Q: The target is a DUF3077 domain-containing protein from an unclassified Thiobacillus.

Target sequence: MAESNSTQHQSNDRTINFAAPAGPFYRLHDDVTIADIHDQLGARIAQLHAMLCMVTGEGIESFSSWSTEVQGDYLWTCSMMAAECKELMNHV

Starting nanobody sequence: QVQLQESGGGLVQPGGSLRLSCAASGRLDGLYLNSWFRQAPGKEREFVATAILGFGLTFYADSVQGRFTVSRDNAKNTVYLQMNSLKPEDTAVYYCAITQPTDYGYPIMYWGQGTQVTVSS

Here is the predicted structure of the unmutated complex.
């Protein structure tokens, strides 16, 4: 019998809430392990880095040409990814 | 190394439609931006649309919102710009661009050579 849940080092709260009051949240499925959470954290950090990288250096010209609303939505997306990373850190 | 080729430009009457293609050659993995810009004679290059490949998010300039749509054929490494309800002020050379992240915190940008769109009666 697989006993994967016995190897998790998680908080008692299985909710990942990272953008109160207006942002997204989700609940970890019972089968999710600490290794799975660590993998998700790594993927989100890589995605956040890519998003920020793409609007620096020569990419800043492209970003500067976007409307204020588009710039805001892009940075909001990055902010939510960072907030998710901070919350996932509490569960590894 | 990525190379981009735009196609699909031409002459069209006001109210008409065109579909531009941006075909990419080379390796494109992970998250990157695929953008459209345009430049009319005597004007600065202006943003038209950006898609975040890997996320499925697309942003449009206010002037084209609701009239232009970006779509993608992943099998062909091709992004399309569907332009509907065209106006004379949409006349410009349209450029495709890709912004690719690097490990060093700055991107690499690739540009196509452009395709002419002319909206005239």
């Amino acid at each position: 019998m697989a006993e994967s849940n016995s190897t998790q080092h998680q908080s008692n709260d299985r909710t990942i809430n990272f953008a109160a009051p207006a942002g997204p949240f989700y609940r970890l499925h019972d089968d999710v392990t600490i290794a799975d959470i660590h993998d998700q954290l790594g993927a989100r950090i890589a995605q956040l880095h890519a998003m920020l990288c793409m609007v620096t250096g020569e990419g800043i010209e492209s970003f500067s040409s976007w409307s204020t609303e588009v710039q805001g939505d892009y940075l909001w997306t990055c902010s939510m990814m960072a907030a998710e990373c901070k919350e996932l850190m509490n569960h590894v | 190394q990525v190379q981009l080729q735009e196609s699909g430009g031409g002459l069209v009457q006001p109210g008409g439609s065109l579909r531009l293609s941006c075909a990419a050659s080379g390796r494109l993995d992970g998250l990157y931006l695929n953008s459209w810009f345009r430049q009319a004679p005597g004007k600065e290059r202006e943003f038209v649309a950006t898609a975040i490949l890997g996320f499925g998010l697309t942003f449009y300039a206010d002037s084209v919102q609701g009239r232009f749509t970006v779509s993608r054929d992943n099998a062909k490494n091709t992004v399309y710009l569907q332009m509907n309800s065209l106006k004379p002020e949409d006349t410009a050379v349209y450029y495709c661009a890709i912004t690719q992240p690097t490990d060093y915190g700055y991107p690499i940008m690739y540009w196509g050579q452009g395709t002419q769109v002319t909206v005239s009666s």

A: Every structure and outcome here is a prediction, untested by experiment.

Q: Numbering the nanobody sequentially, what comes of threonine 102 to proline with proline 107 to phenylalanine?

A: The calculation disfavors this mutant. In CDR3, Thr102 only grazes target His49 and Cys53, while Pro107 rests against target Cys53, Met54 and Thr56. The mutant cannot be placed reliably, and either mutation could be responsible.

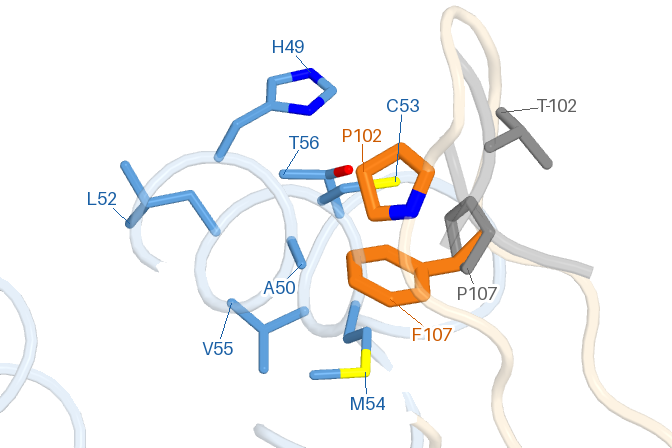
Pro102 and Phe107 overlaid on the earlier pose near target His49, Cys53 and Thr56, with old side chains gray, new ones orange and target residues blue. The close-ups each come from a single predicted structure, whose polar contacts are dashed; the text follows the consensus of the predictions, so the two can differ.

Q: What about proline 101 to asparagine with proline 107 to isoleucine?

A: This pair is also disfavored, with no dependable binding mode. Pro101 normally lies against target Ala50, Cys53 and Met54, next to Pro107's patch. Replacing both rings may change the shape of CDR3. The starting design remains the current lead.

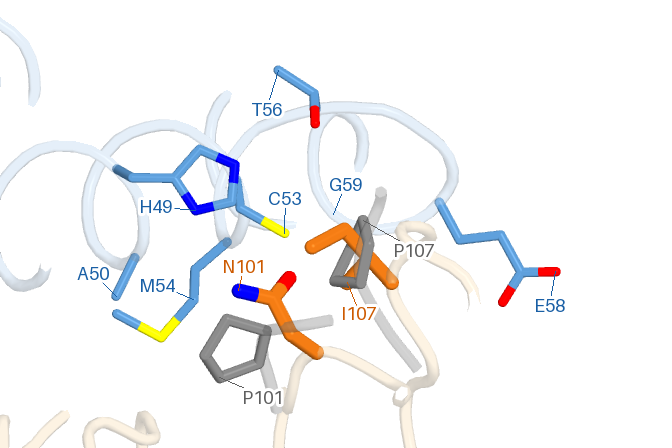
Asn101 and Ile107 overlaid on the earlier pose near target Ala50, Cys53 and Met54.

Q: And phenylalanine 59 to tryptophan?

A: It is strongly favored and becomes the current lead. In CDR2, Phe59 touches target Val70 and Asp73. Tryptophan keeps both, reaches Tyr74 and hydrogen-bonds to Asp73, while the nanobody's framework Phe47 gains contact with Val70. The larger ring probably covers this helical surface better, and it brings an NH donor that phenylalanine lacks.

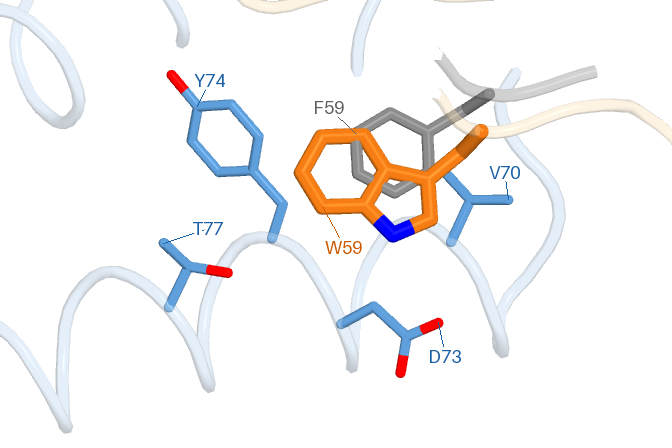
Phenylalanine 59 to tryptophan beside target Val70, Asp73 and Tyr74.

Q: With Trp59 in place, how does phenylalanine 55 to alanine fare?

A: The calculation disfavors it. Phe55 in CDR2 lies against target Gln47, Met51 and Met81, whereas alanine makes no lasting contact. A methyl group seems too short to reach the methionines. CDR3 also shifts its hold on target Thr56, gaining a backbone hydrogen bond from Gly105 but losing Tyr106's contact.

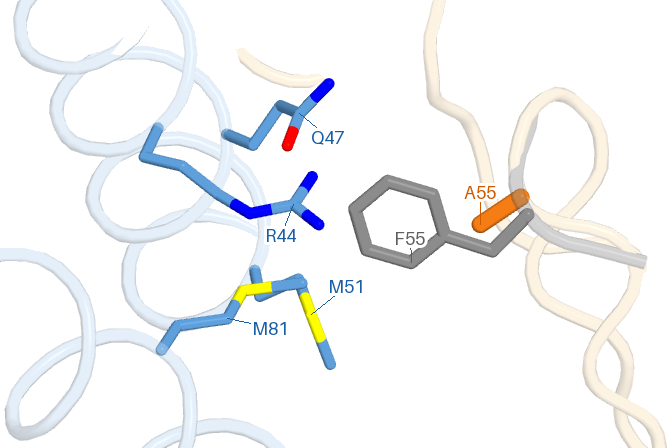
Phenylalanine 55 to alanine near target Gln47, Met51 and Met81.

Q: What happens with tyrosine 32 to asparagine plus proline 107 to valine?

A: That mutant is heavily disfavored and finds no convincing orientation. Tyr32 in CDR1 only brushes target Met54, while Pro107 sits against Cys53, Met54 and Thr56. Every mutant replacing Pro107 so far has lost ground, but always alongside another mutation, so its role is uncertain.

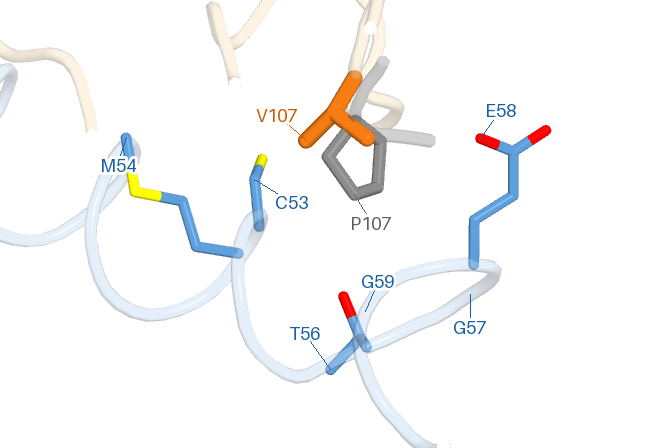
Proline 107 to valine near target Cys53, Met54 and Thr56.

Q: What does proline 101 to glycine do?

A: It is strongly disfavored. Proline's contacts with target Ala50, Cys53 and Met54 dwindle to a faint touch on Met54. Although the nanobody's Pro107 gains target Gly57, Trp59 loses Asp73 and Tyr106 loses Thr56. The ring likely supplies both nonpolar surface and loop stiffness, and glycine offers neither.

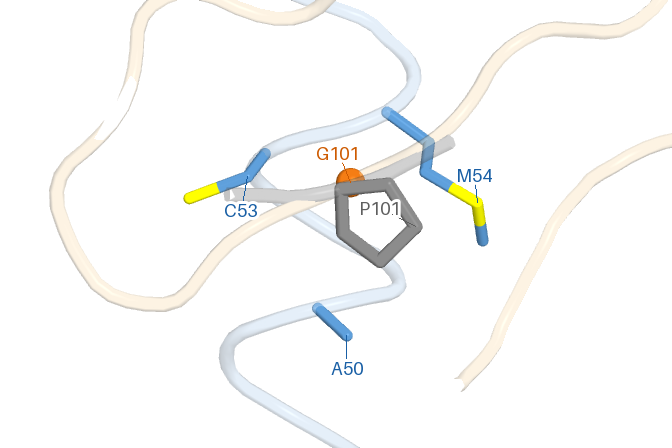
Proline 101 to glycine opposite target Ala50, Cys53 and Met54.

Q: How about leucine 33 to methionine with methionine 109 to tyrosine?

A: The calculation disfavors the combination. In CDR1, Met33 keeps leucine's contacts with target Met54 and Trp66 but loses Tyr74. In CDR3, Tyr109 stays against target Glu58 and adds a hydrogen bond to Ser62. Elsewhere, the nanobody's Ile52 gains Met54, but Leu31 loses Gln47 and Trp59 loses Asp73. The losses apparently outweigh the gains.

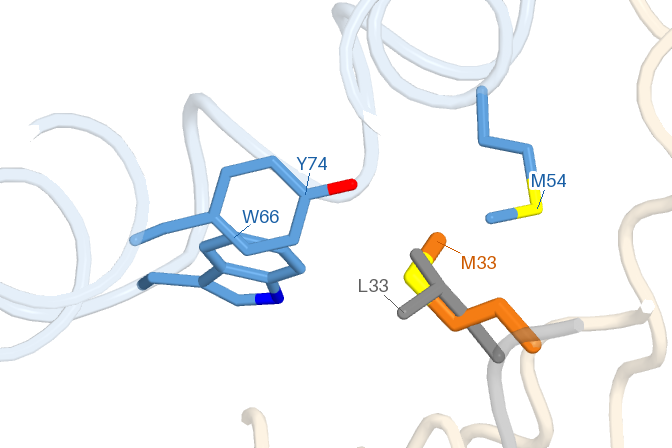
Leucine 33 to methionine beside target Met54, Trp66 and Tyr74.

Q: And threonine 99 to proline?

A: This mutation is sharply disfavored. Thr99, at the base of CDR3, touches target Met54; with proline there, the complex is not predicted with confidence. Proline removes a backbone NH and restricts the chain's angles, which may distort the loop.

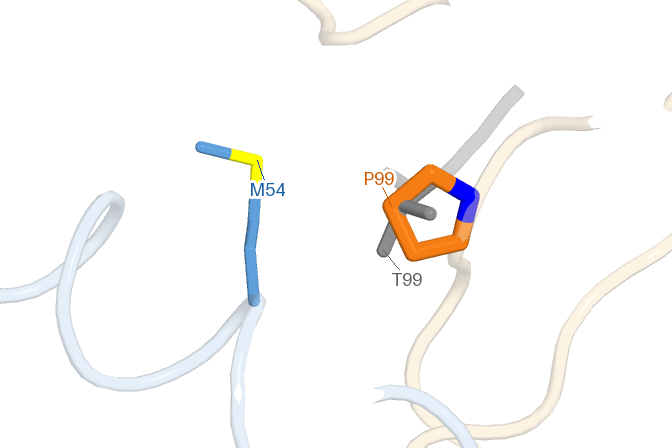
Pro99 overlaid on the earlier pose beside target Met54.

Q: What if leucine 33 and threonine 50 both change to tyrosine?

A: The calculation strongly disfavors that, and no reliable arrangement emerges. Leu33 contacts target Met54, Trp66 and Tyr74, and Thr50 in CDR2 also meets Trp66. Two added aromatic rings may crowd the space that this target tryptophan occupies.

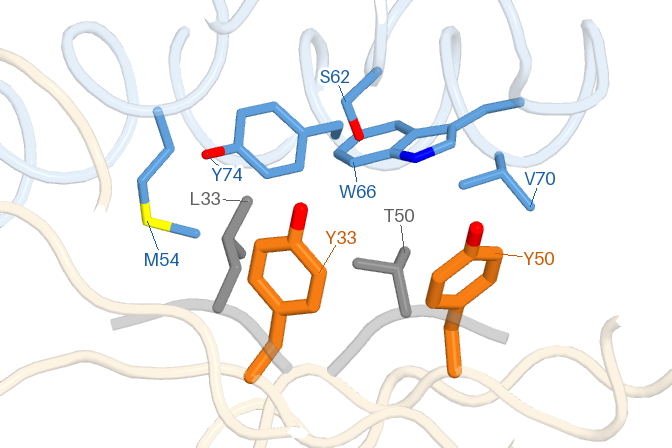
Tyrosine substitutions at 33 and 50 near target Met54, Trp66 and Tyr74.

Q: What follows from glycine 105 to phenylalanine with tyrosine 106 to asparagine?

A: The calculation is about neutral, so the current lead stays. Gly105 only skims target Cys53, whereas Phe105 makes a backbone hydrogen bond to Thr56. Asn106 trades tyrosine's contacts with target Thr56 and Gly57 for contact with Glu58 and a hydrogen bond to its backbone. The nanobody's Leu31 gains Met51, while Pro107 loses Thr56. These exchanges appear to cancel.

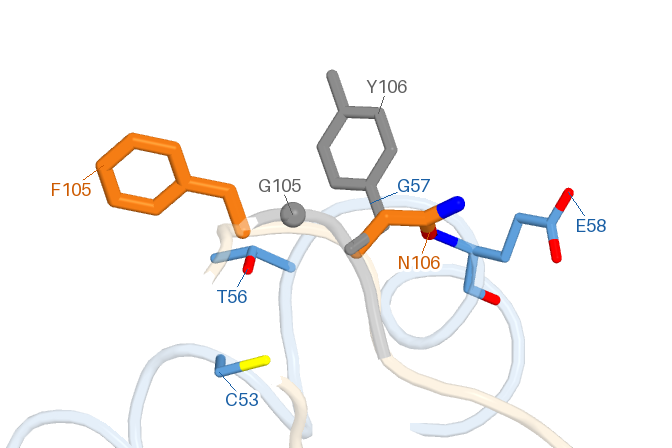
Glycine 105 to phenylalanine and tyrosine 106 to asparagine near target Thr56, Gly57 and Glu58.

Q: And leucine 31 to serine with tyrosine 106 to glutamine?

A: This mutant is disfavored. Leu31 in CDR1 leans on target Gln47 and Ala50, where serine holds no stable contact. Gln106 keeps target Gly57 but loses Thr56, and the nanobody's Trp59 loses its hydrogen bond to Asp73. Reduced nonpolar coverage is a plausible cause, though neither mutation is tested alone.

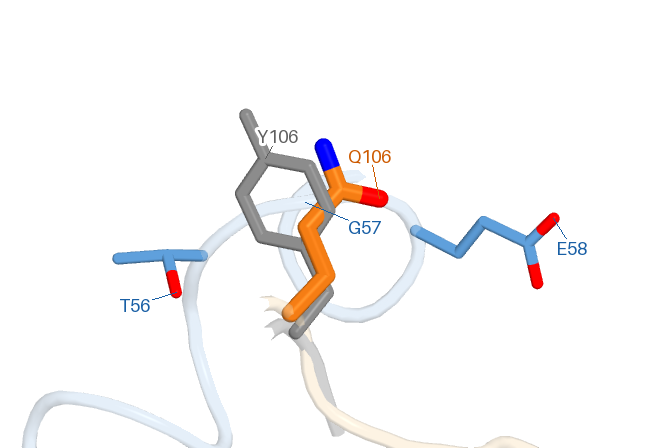
Tyrosine 106 to glutamine near target Thr56 and Gly57.

Q: How is isoleucine 52 to tyrosine judged?

A: It is heavily disfavored, leaving the nanobody's placement uncertain. Ile52 in CDR2 nestles against target Met51 and Tyr74. A compact aliphatic group seems to suit that space, and a long, rigid phenol probably does not fit.

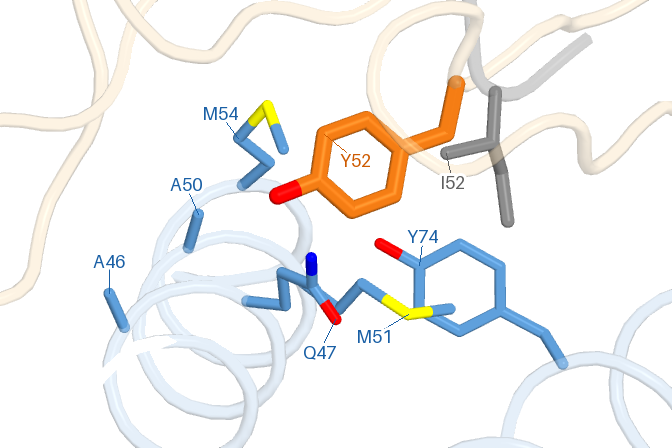
Isoleucine 52 to tyrosine near target Met51 and Tyr74.

Q: What about aspartate 103 to tyrosine?

A: The calculation disfavors it by a wide margin and settles on no trustworthy complex. Asp103 makes only glancing contact with target His49, so the contacts do not explain this. An effect on the shape of CDR3 is possible.

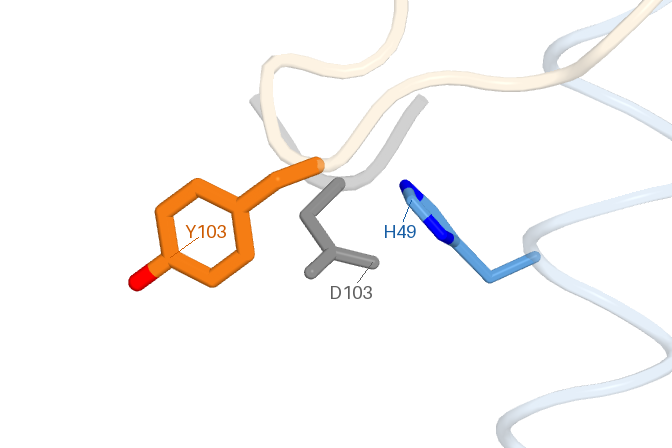
Aspartate 103 to tyrosine near target His49.

Q: And threonine 50 to asparagine with leucine 57 to phenylalanine?

A: The pair is neither favored nor disfavored to any real extent, and is not kept. Asn50 meets target Trp66 as threonine does. Also in CDR2, Phe57 makes fuller contact with target Thr77 than leucine, but Trp59's hydrogen bond to Asp73 disappears. Position 50 seems to tolerate another small polar residue.

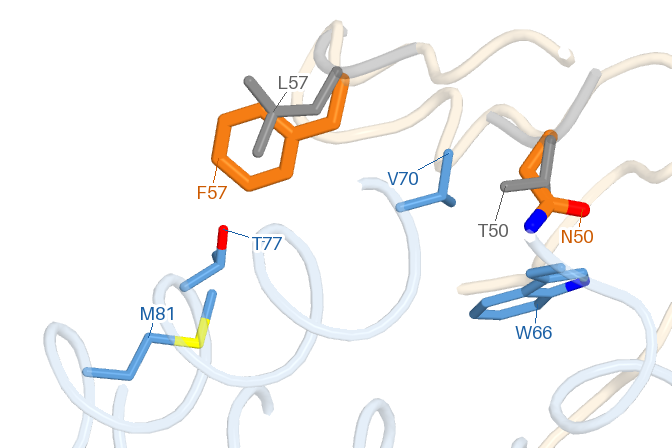
Threonine 50 to asparagine and leucine 57 to phenylalanine near target Trp66 and Thr77.

Q: What does isoleucine 108 to lysine with methionine 109 to leucine give?

A: A mutant favored by the calculation, which becomes the current lead. Ile108 has no persistent contact, but lysine forms a salt bridge with target Glu58. Leu109 keeps methionine's contact with Glu58, hydrogen-bonds to it through the backbone and reaches Ser62. The nanobody's Ser35 now hydrogen-bonds to Ser62, and its framework Phe37 meets Ser65 and Trp66.

In exchange, Leu31 loses target Gln47, Phe55 loses Met81 and Trp59 loses its hydrogen bond to Asp73. Charge pairing and closer packing plausibly both help, but their shares cannot be separated.

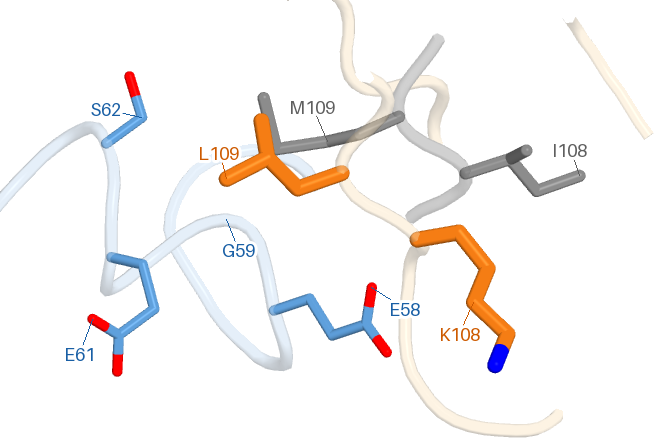
Isoleucine 108 to lysine and methionine 109 to leucine beside target Glu58 and Ser62.

Q: From there, what about serine 35 to arginine with threonine 102 to alanine?

A: They are strongly disfavored together, and the prediction loses confidence in the complex. Ser35 in CDR1 hydrogen-bonds to target Ser62, while Thr102 scarcely reaches His49 and Cys53. Arginine may be too long for serine's spot, though the alanine could contribute.

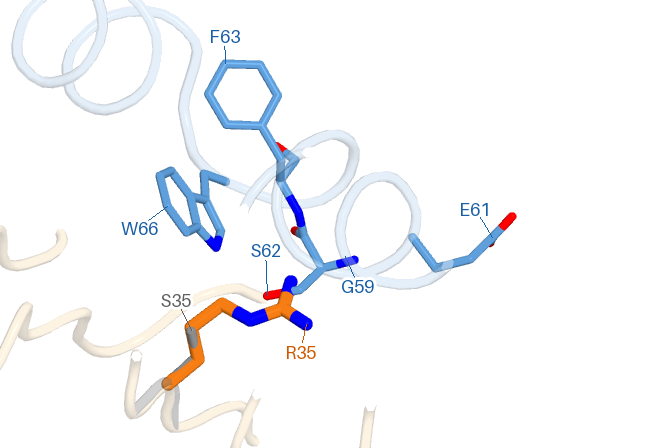
Arg35 overlaid on the earlier pose near target Ser62 and Trp66.

Q: And serine 35 to valine with proline 107 to isoleucine?

A: Again the calculation strongly disfavors the mutant, which has no well-defined placement. Valine lacks the hydroxyl that bonds to target Ser62. In the current lead, Pro107 touches target Cys53 and Gly57 and shares a backbone hydrogen bond with Glu58, a close approach that branched isoleucine might obstruct.

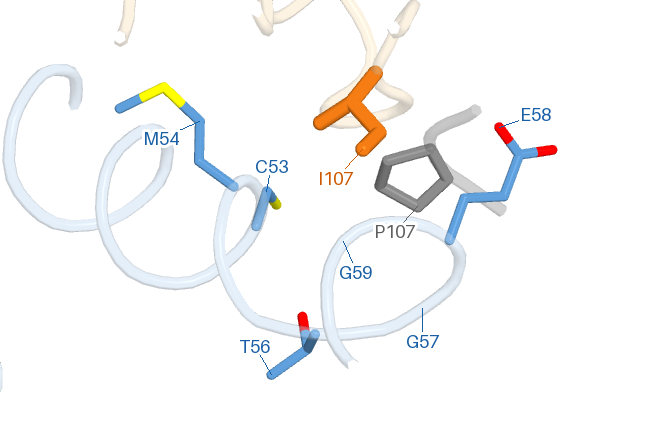
Proline 107 to isoleucine near target Cys53, Gly57 and Glu58.

Q: How does phenylalanine 55 to methionine with proline 107 to glycine fare?

A: The calculation favors it, making it the current lead. Met55 keeps target Gln47 and Met51 and regains Met81. Gly107 keeps proline's backbone hydrogen bond with target Glu58 and adds backbone bonds to Cys53 and Thr56. The nanobody's Lys108 settles against Glu58, and Leu31 trades Met54 for Gln47 and Ala50.

Glycine frees a backbone NH and has no side chain, which may let the chains approach closely. That fits the poor showing of mutants with bulkier residues there, although methionine may share the credit.

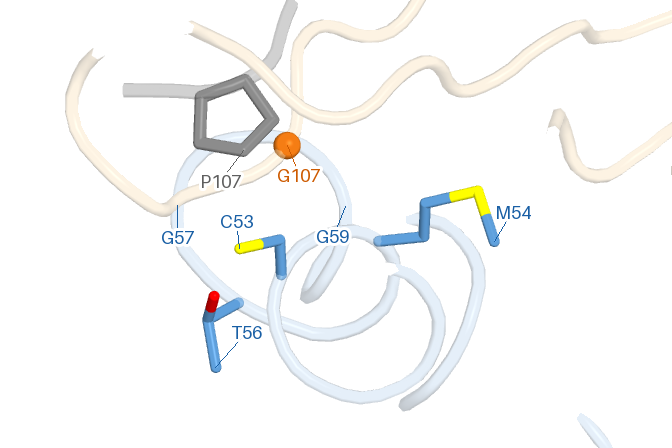
Proline 107 to glycine beside target Cys53, Thr56 and Gly57.

Q: Which design is best overall?

A: That last mutant, carrying Met55, Trp59, Gly107, Lys108 and Leu109. It is strongly favored over the starting design, and its interface is confidently predicted.

Final sequence: QVQLQESGGGLVQPGGSLRLSCAASGRLDGLYLNSWFRQAPGKEREFVATAILGMGLTWYADSVQGRFTVSRDNAKNTVYLQMNSLKPEDTAVYYCAITQPTDYGYGKLYWGQGTQVTVSS

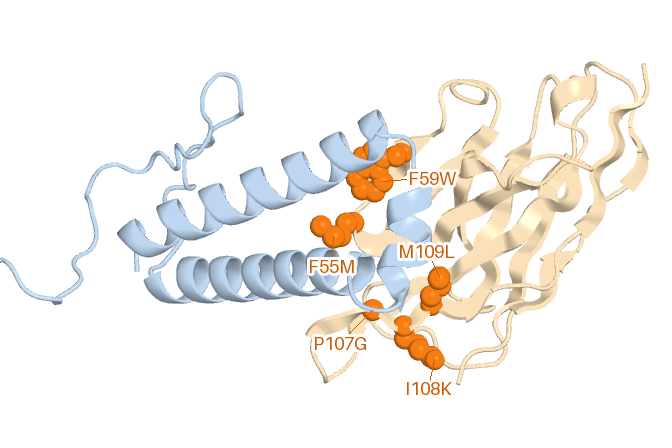
The whole final complex, with the target pale blue, the nanobody pale orange and side chains that differ from the start as orange spheres.

Q: What does this target want from a binder?

A: The predictions favor nonpolar coverage of its helices. Nanobody Leu31, Leu33, Ile52 and Pro101, along with Thr99, cover the surface around target Ala50, Met51 and Met54, while position 55 needs a sizeable hydrophobic side chain reaching Met51 and Met81. Trp59 against target Val70 and Tyr74 is the clearest single gain; its hydrogen bond to Asp73 is absent from the final design, so it appears dispensable. Framework Phe37 and Phe47 and a small residue at 50 surround target Trp66.

Along target Cys53 to Glu58, the predictions favor backbone pairing through glycine at nanobody position 107, followed by a positive charge at 108 for Glu58 and leucine at 109. Small, polar Ser35 suits target Ser62. These preferences all come from paired mutations, so they are less certain.

The predictions argue against stripping the side chain at 55 or 101, proline at 99, and tyrosine at 52 or 103. More tentatively, they disfavor added bulk at 33, 35 and 50, and large or branched side chains at 107.